The binder covered a surface of a NIPSNAP domain-containing protein from Pseudomonadota that came in two parts: a greasy N-terminal helix, rich in leucine and alanine, and a more polar patch of helices, strands and loops on the body of the domain.

Target sequence: MTLDHRWLHGAAFAALVLVTTLANATAATPAPEVAEHDDGTRSASIQQLRIYRVHPGNEQAFHDRFRDHALRIMARHGFDVLATWETESEGLTEFAYLLEWPDTETMQARWADFMADEEWAAIKRETGQRHGRFVDGIEDRTLRPTPYSPRSRFLPAD

The starting design was an 83-residue minibinder with two helices: GSSSRFNNKYFEELLKQEKEMLKAEKILDKLIDEVYEQLDKSGSEEDKKEVLEVLKIVFKSLVEFEKIKKEFYQKLDKYSYKI

Co-folded model of the target and the binder:
């Protein structure tokens, strides 16, 4: 039986097209610009509220990953997680957690360190391959206490 | 404030791209295996040379794929904390 030359050239072409298509697709989706935060509240603690819309069917896997991995890696990078909650909105599970920061500059720096953590990156890839998508959306709000708030900070001053 | 969920559409697009990238990885792995099987079946030196040239192209494509994969995961990790 002679070698199938047409198939061989087809295989080479398919490999080149596949990689070129992926390269073009990823280049066409540029990341939004990262804006430098203007921190007019450097003299007072701020809080950060994050609300995740948990993908239906992955609630347990989400909680396992956050409890067993995210919390300790966040702690390694100096995050102060004050509380976590679960709630339901329009029939969907939402997960919320509250952070406290001395200022927005620290917040941005520690988030950058956390997102560069290679252990966390590997955990996200492995769990995403195993379970699929964990989060359908994230809300992130920087909170500044009002003058009449019963508390302006939750952690003791050093 | 805003009804925007902090650029969720961009993040969802990245996750979609991840799925396509993982599918492509499986296709490339299969192509390499199948081209390698042709090398084992080749009887003439001319046929072996042709299969080896195709294998070089597929391996070069795999190298470029690994670069794309690395850059993609760096982008995904860097961006997700801003949501």
């Amino acid at each position: 039986m002679t070698l199938d030359h047409r198939w061989l050239h087809g295989a080479a072409f398919a490999a080149l097209v596949l990689v070129t298509t992926l390269a073009n697709a990823t280049a066409a989706t540029p990341a939004p610009e990262v804006a430098e935060h203007d921190d007019g509240t450097r003299s007072a603690s701020i809080q950060q509220l994050r609300i995740y819309r948990v993908h239906p069917g992955n609630e347990q896997a989400f909680h396992d990953r956050f409890r067993d991995h995210a919390l300790r890696i966040m702690a390694r990078h100096g995050f102060d997680v004050l509380a976590t909650w679960e709630t339901e909105s329009e029939g969907l599970t939402e997960f919320a957690y509250l952070l406290e920061w001395p200022d927005t500059e620290t917040m941005q720096a520690r988030w950058a360190d956390f997102m560069a953590d290679e252990e966390w990156a590997a955990i996200k890839r492995e769990t995403g391959q195993r379970h699929g998508r964990f989060v359908d959306g994230i809300e992130d709000r920087t909170l500044r206490p009002t003058p009449y708030s019963p508390r302006s900070r939750f952690l003791p001053a050093d | 404030g805003s009804s925007s969920r902090f650029n969720n559409k961009y993040f969802e697009e990245l996750l979609k791209q991840e799925k396509e990238m993982l599918k492509a990885e499986k296709i490339l792995d299969k192509l390499i295996d199948e081209v390698y099987e042709q090398l084992d079946k080749s009887g003439s030196e001319e046929d072996k040379k042709e299969v080896l040239e195709v294998l070089k192209i597929v391996f070069k494509s795999l190298v470029e794929f690994e670069k794309i994969k690395k850059e993609f995961y760096q982008k995904l990790d860097k961006y997700s904390y801003k949501i």

All structures and binding effects here were model predictions, and experiments might show something different. Each candidate was made by substituting binder residues in the running best, initially the starting design, which had no reliably predicted placement on the target.

The first candidate carried p.Lys78Asp and p.Tyr81Met, and was predicted to bind about as strongly as the running best. The charge reversal and the loss of an aromatic ring, both in the second helix, left the binding position unsettled. The starting design stayed.

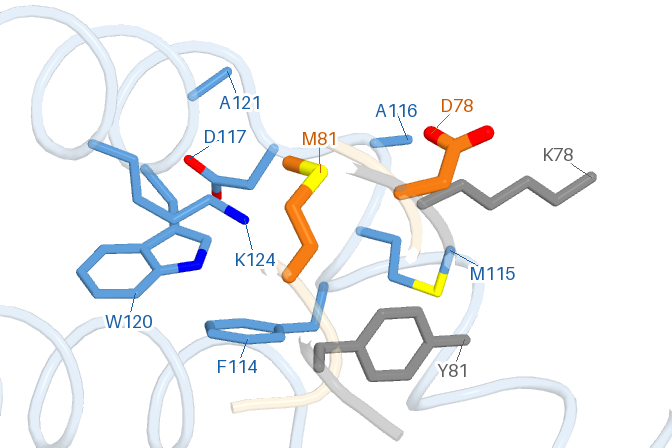
The p.Lys78Asp and p.Tyr81Met sites near target Met115, Trp120 and Lys124, with the old binder overlaid on the new pose, old side chains gray, new ones orange and target residues blue. Only one of the repeated predictions is pictured each time, with dashes for its possible hydrogen bonds; the description keeps to bonds found in a majority of the models.

The affinity of the p.Glu20Phe, p.Asp47Leu, p.Glu50Phe and p.Ile83Phe variant probably sank below the running best. Replacing acids on both helices with hydrophobic residues and enlarging the C-terminal residue produced no dependable interface, so contacts could not explain the decline.

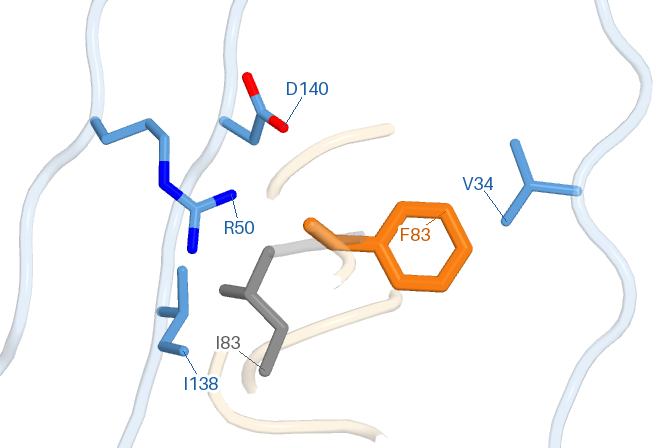
The p.Ile83Phe site with target Val34, Arg50, Ile138 and Asp140.

In the p.Glu34Arg variant, the modelled interaction was roughly preserved. This charge reversal in the first helix left the placement uncertain and was not kept.

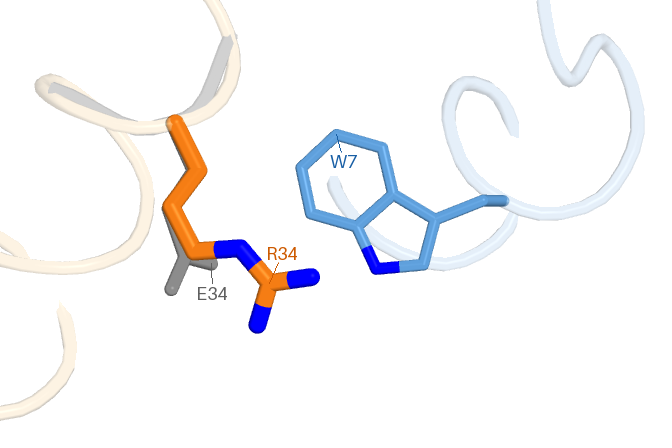
The p.Glu34Arg site beside target Trp7, with the old binder overlaid on the new pose.

With p.Ala24Ser, p.Glu66Met, p.Lys70Gly and p.Lys82Arg, the binder was predicted to bind far more tightly, and a well-defined complex emerged. Ser24, in the first helix, rested against the target's Leu18. In the second helix, Met66 lay against the target's Gln129 and hydrogen-bonded to it through its own backbone, while Gly70 only grazed the target's Arg125 and Gln129. Arg82, in the tail, found no lasting partner. Removing charged side chains may have let the second helix approach, but no substitution could be credited alone. All four entered the running best.

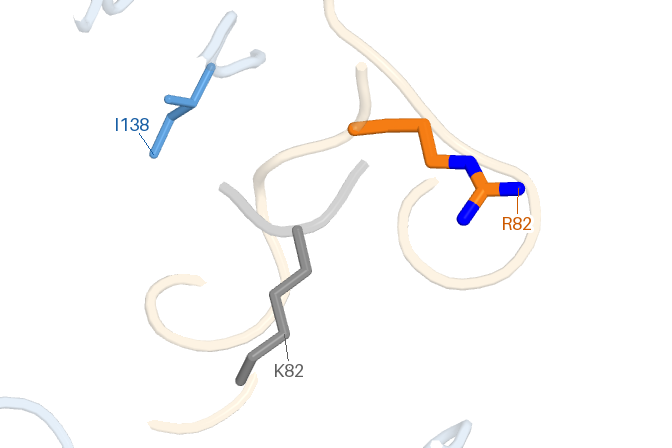
The p.Lys82Arg site near target Ile138, with the old binder overlaid on the new pose.

Given p.Ile68Leu and p.Lys75Gln, both in the second helix, the binder was expected to bind more readily. Leu68 touched the target's Leu22 and Ala23, as isoleucine had. Gln75 gave up lysine's hydrogen bond to the backbone of target Thr26 and merely brushed Ala31. Binder Phe65 gained contact with target Val19, although Ser24 and Leu31 loosened their contacts. Leucine suits helices better than isoleucine, which may have helped. The pair was carried forward.

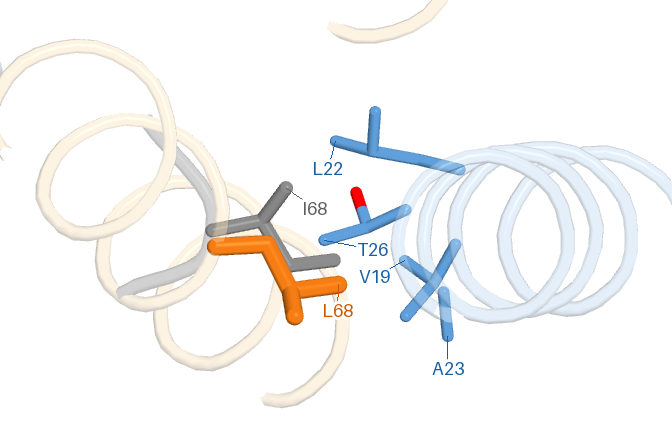
The p.Ile68Leu site with target Val19, Leu22, Ala23 and Thr26.

The computed affinity of the p.Ser24Trp, p.Asp47Leu, p.Phe65Tyr and p.Leu68Trp variant decreased. Trp24 spread over the target's Phe13, Ala14, Val17 and Leu18, and Trp68 reached its Thr26. Leu47 met target Trp7 instead of Leu3, and Tyr65 exchanged target Val19 for Leu18. The binder shifted, and its Tyr10 left the target's Ala31 and Pro32. The added bulk may have displaced a good fit, and the set was dropped.

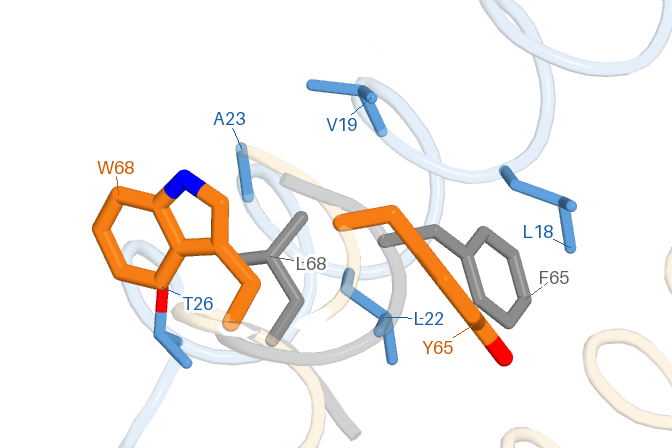
The p.Phe65Tyr and p.Leu68Trp sites along target Leu18, Val19, Leu22, Ala23 and Thr26.

The candidate with p.Met66Asn and p.Lys69Thr was predicted to bind far more weakly than the running best. Both original residues had lain against the target's Gln129, with Lys69 hydrogen-bonding to its backbone. With shorter side chains the complex was no longer reliably placed, suggesting that reach mattered at one or both positions.

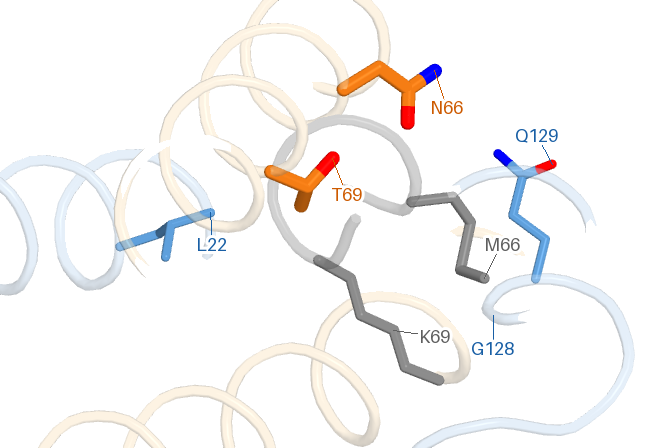
The p.Met66Asn and p.Lys69Thr sites with target Leu22, Gly128 and Gln129.

The p.Lys69Arg and p.Tyr81Arg variant's affinity probably fell below the running best. Arg69 kept the hydrogen bond to the backbone of target Gln129 but no longer packed against that residue. Tyr81 had nestled among the target's Arg50, Tyr52, Met115 and Ile138. Arginine lost those contacts and formed a salt bridge with target Glu36, while bringing positive charge near Arg50. The new ion pair apparently could not offset the losses.

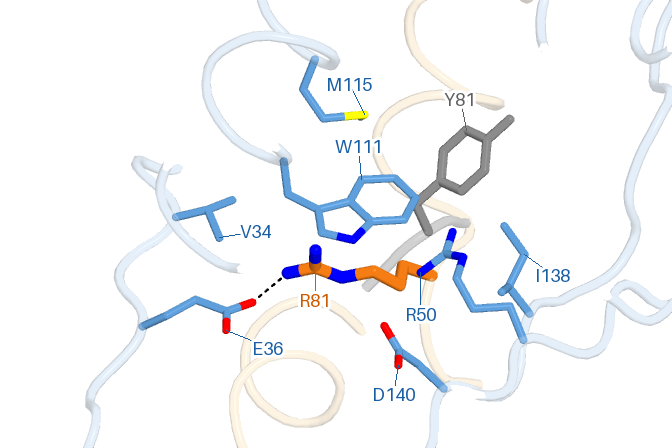
The p.Tyr81Arg site with target Glu36, Arg50, Met115 and Ile138.

In the p.Ser24Leu and p.Ser61Ala variant, the predicted interaction was weakened. Where serine had grazed target Leu18, Leu24 reached Thr21 and Leu22, and Ala61 touched target Ala15 as before. These reasonable-looking contacts did not explain the result, though farther away binder Asp77 lost its salt bridge to target Lys124.

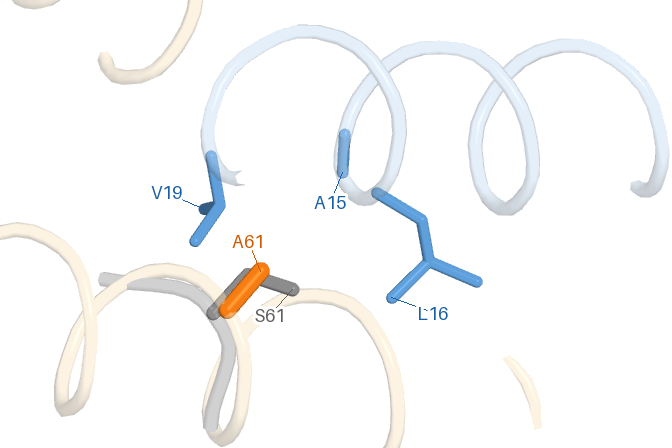
The p.Ser61Ala site with target Ala15, Leu16 and Val19.

With p.Gln74Glu, the modelled binder appeared to bind about as tightly. This second-helix position still lay against the target's Ala121, Lys124 and Arg125, and now formed a salt bridge with Arg125. Meanwhile the bridge from binder Asp77 to target Lys124 disappeared, so the changes may have cancelled. Glutamine stayed.

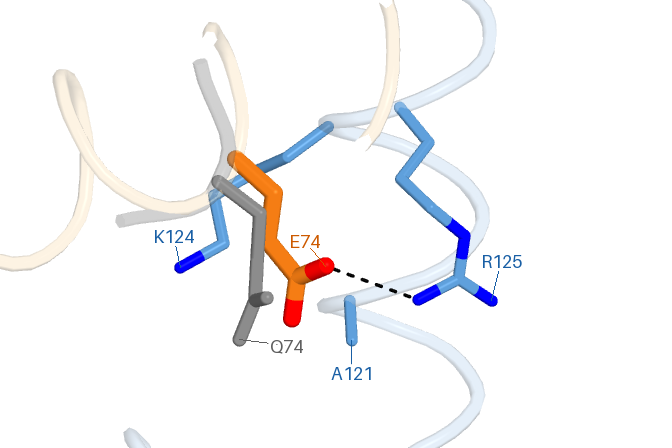
The p.Gln74Glu site with target Ala121, Lys124 and Arg125.

Given p.Lys78Asp and p.Tyr81Met, now on a different background, the binder was expected to bind more readily. Asp78 kept lysine's contact with target Met115 and formed a salt bridge with Lys124, which binder Asp77 relinquished. Met81 traded the tyrosine's contacts for packing on target Met115 and Trp120, and its backbone hydrogen-bonded to Arg50. Binder Gln74 and Gln75 gained hydrogen bonds to target Arg125 and the Thr29 backbone, respectively. An acid plausibly suited this basic patch better than lysine. The pair, neutral earlier, joined the running best, presumably because it now had a settled interface to act on.

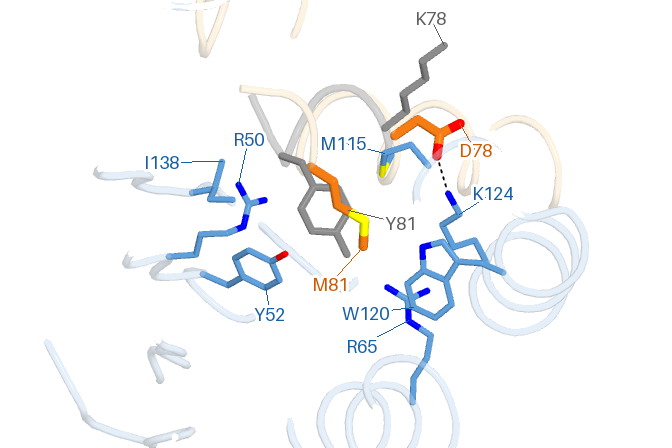
The p.Lys78Asp and p.Tyr81Met sites with target Arg50, Met115, Trp120 and Lys124.

The computed affinity of the p.Tyr10Phe and p.Tyr73Thr variant decreased sharply. Tyr10, in the first helix, had covered the target's loop from Thr29 to Pro32 and hydrogen-bonded to the Ala31 backbone. Tyr73, in the second, had lain over the target's Gly128, Gly132 and Arg133, where glycines could leave room for a flat ring. With one hydroxyl and one ring gone, the binder lost its defined placement.

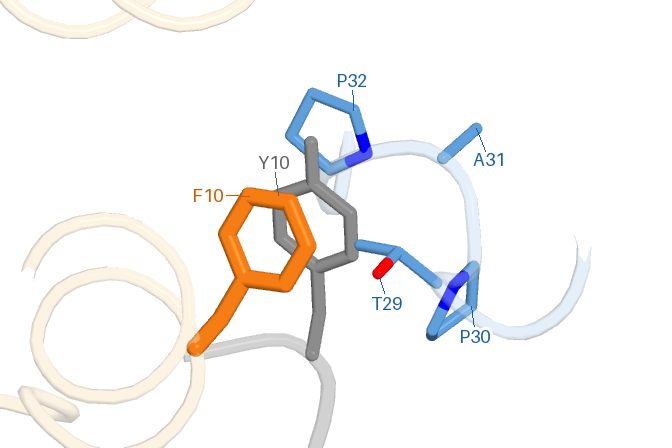
The p.Tyr10Phe site with target Thr29, Pro30, Ala31 and Pro32.

The candidate with p.Glu50His and p.Gln74Tyr was predicted to bind more weakly than the running best. His50 touched the target's Leu3, His5, Leu8 and His9 but lacked glutamate's hydrogen bonds to the histidines. Tyr74 kept glutamine's neighbours but lost its hydrogen bond to target Arg125. Ring packing seemed a poor exchange for those polar contacts.

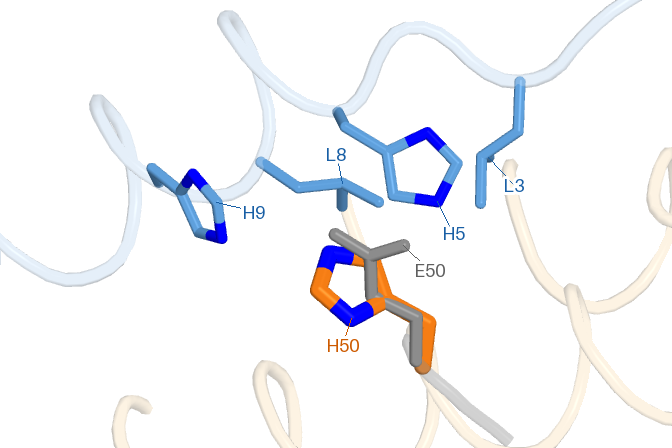
The p.Glu50His site with target Leu3, His5, Leu8 and His9.

The p.Phe65Trp and p.Leu68Ile variant's affinity probably sank below the running best. Position 65 still met the target's Val19 and Leu22, and position 68 its Leu22 and Ala23. The unchanged partners offered no explanation, although side-chain shape may have mattered.

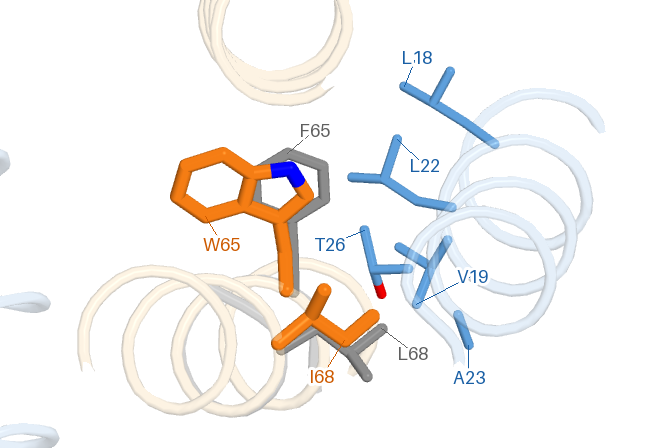
The p.Phe65Trp and p.Leu68Ile sites along target Leu18, Val19, Leu22, Ala23 and Thr26.

In the p.Tyr10Phe and p.Glu71Gln variant, the modelled interaction was roughly preserved. Phe10 kept contact with target Thr29 and Pro30 but lost Ala31, Pro32 and the hydrogen bond. Position 71 remained peripheral, near target Arg125. Neither substitution was kept, but the tolerance for phenylalanine pointed to p.Tyr73Thr as the likelier cause of the earlier collapse.

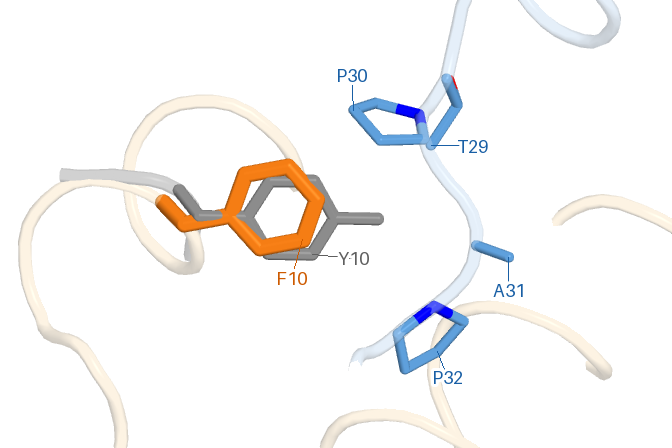
The p.Tyr10Phe site with target Thr29, Pro30, Ala31 and Pro32.

With p.Ile83Pro, the binder was predicted to bind more tightly. The terminal isoleucine had only skimmed the target's Arg50 and Asp140, whereas proline settled against Trp111. Binder Tyr10 gained a hydrogen bond to the backbone of target Thr29, although Asp78 and Met81 left target Met115. Proline rings often stack well on aromatics and restrain the chain, either of which could have helped. This substitution was carried forward.

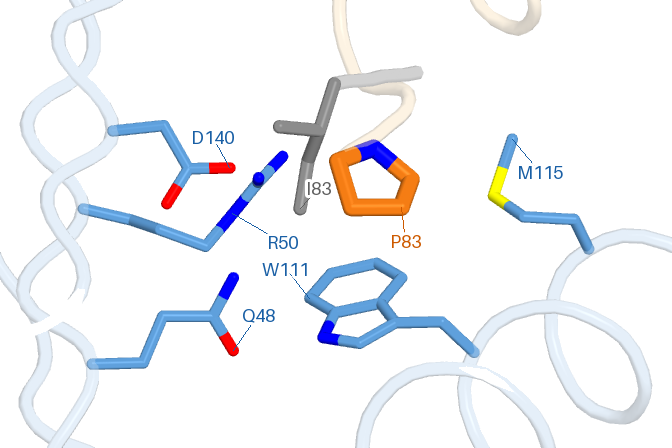
The p.Ile83Pro site with target Arg50, Trp111, Met115 and Asp140.

Given p.Glu18Asp and p.Ser80Val, the binder was expected to bind about as before. Asp18, in the first helix, preserved the salt bridge with target Arg133. Val80 packed against target Val135 and Gly137, where serine had made only glancing contact. Binder Tyr10 lost its hydrogen bonds to the target backbone, perhaps offsetting that gain, and the running best stood.

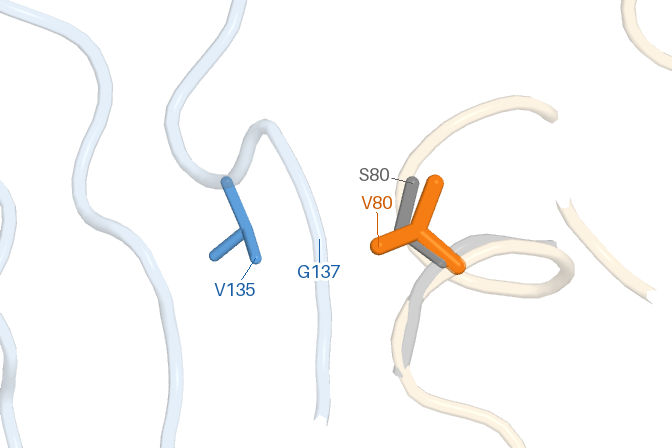
The p.Ser80Val site with target Val135 and Gly137.

The best design overall was therefore the one completed by p.Ile83Pro, with a confidently modelled interface and far stronger predicted binding than the start: GSSSRFNNKYFEELLKQEKEMLKSEKILDKLIDEVYEQLDKSGSEEDKKEVLEVLKIVFKSLVEFMKLKGEFYQQLDDYSMRP

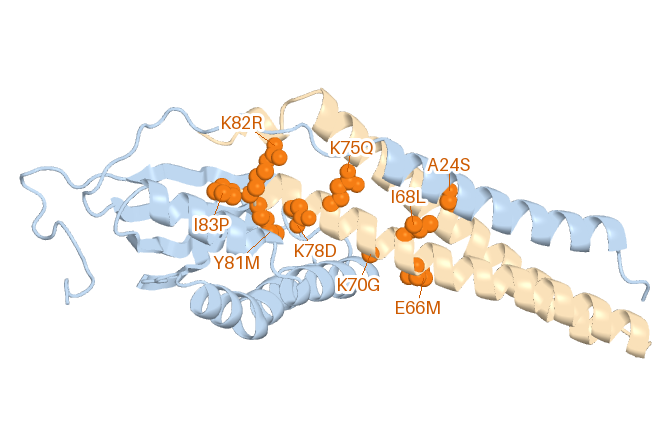
The final complex, with the target pale blue, the binder pale orange and side chains that differ from the start as orange spheres.

Along the target's greasy helix, the predictions favored a close hydrophobic fit, with binder Phe65 and Leu68 against target Val19, Leu22 and Ala23, a small residue at binder position 24, and Glu50 hydrogen-bonding to target His5 and His9. On the domain's body, they favored long side chains at Met66 and Lys69 against target Gln129, an aromatic Tyr73 over target Gly128 and Gly132, and acids at binder positions 18 and 78 facing target Arg133 and Lys124. Binder position 74 accepted glutamine or glutamate, and position 10 tyrosine or phenylalanine. Toward the C-terminus, Met81 and a Pro83 against target Trp111 were preferred.

The predictions argued against extra bulk at binder positions 24, 65 and 68, shortening at 66, 69 and 73, rings at 50 and 74, and positive charge beside target Arg50. Most of these preferences were inferred from combined substitutions, and only the gain from Pro83 was isolated.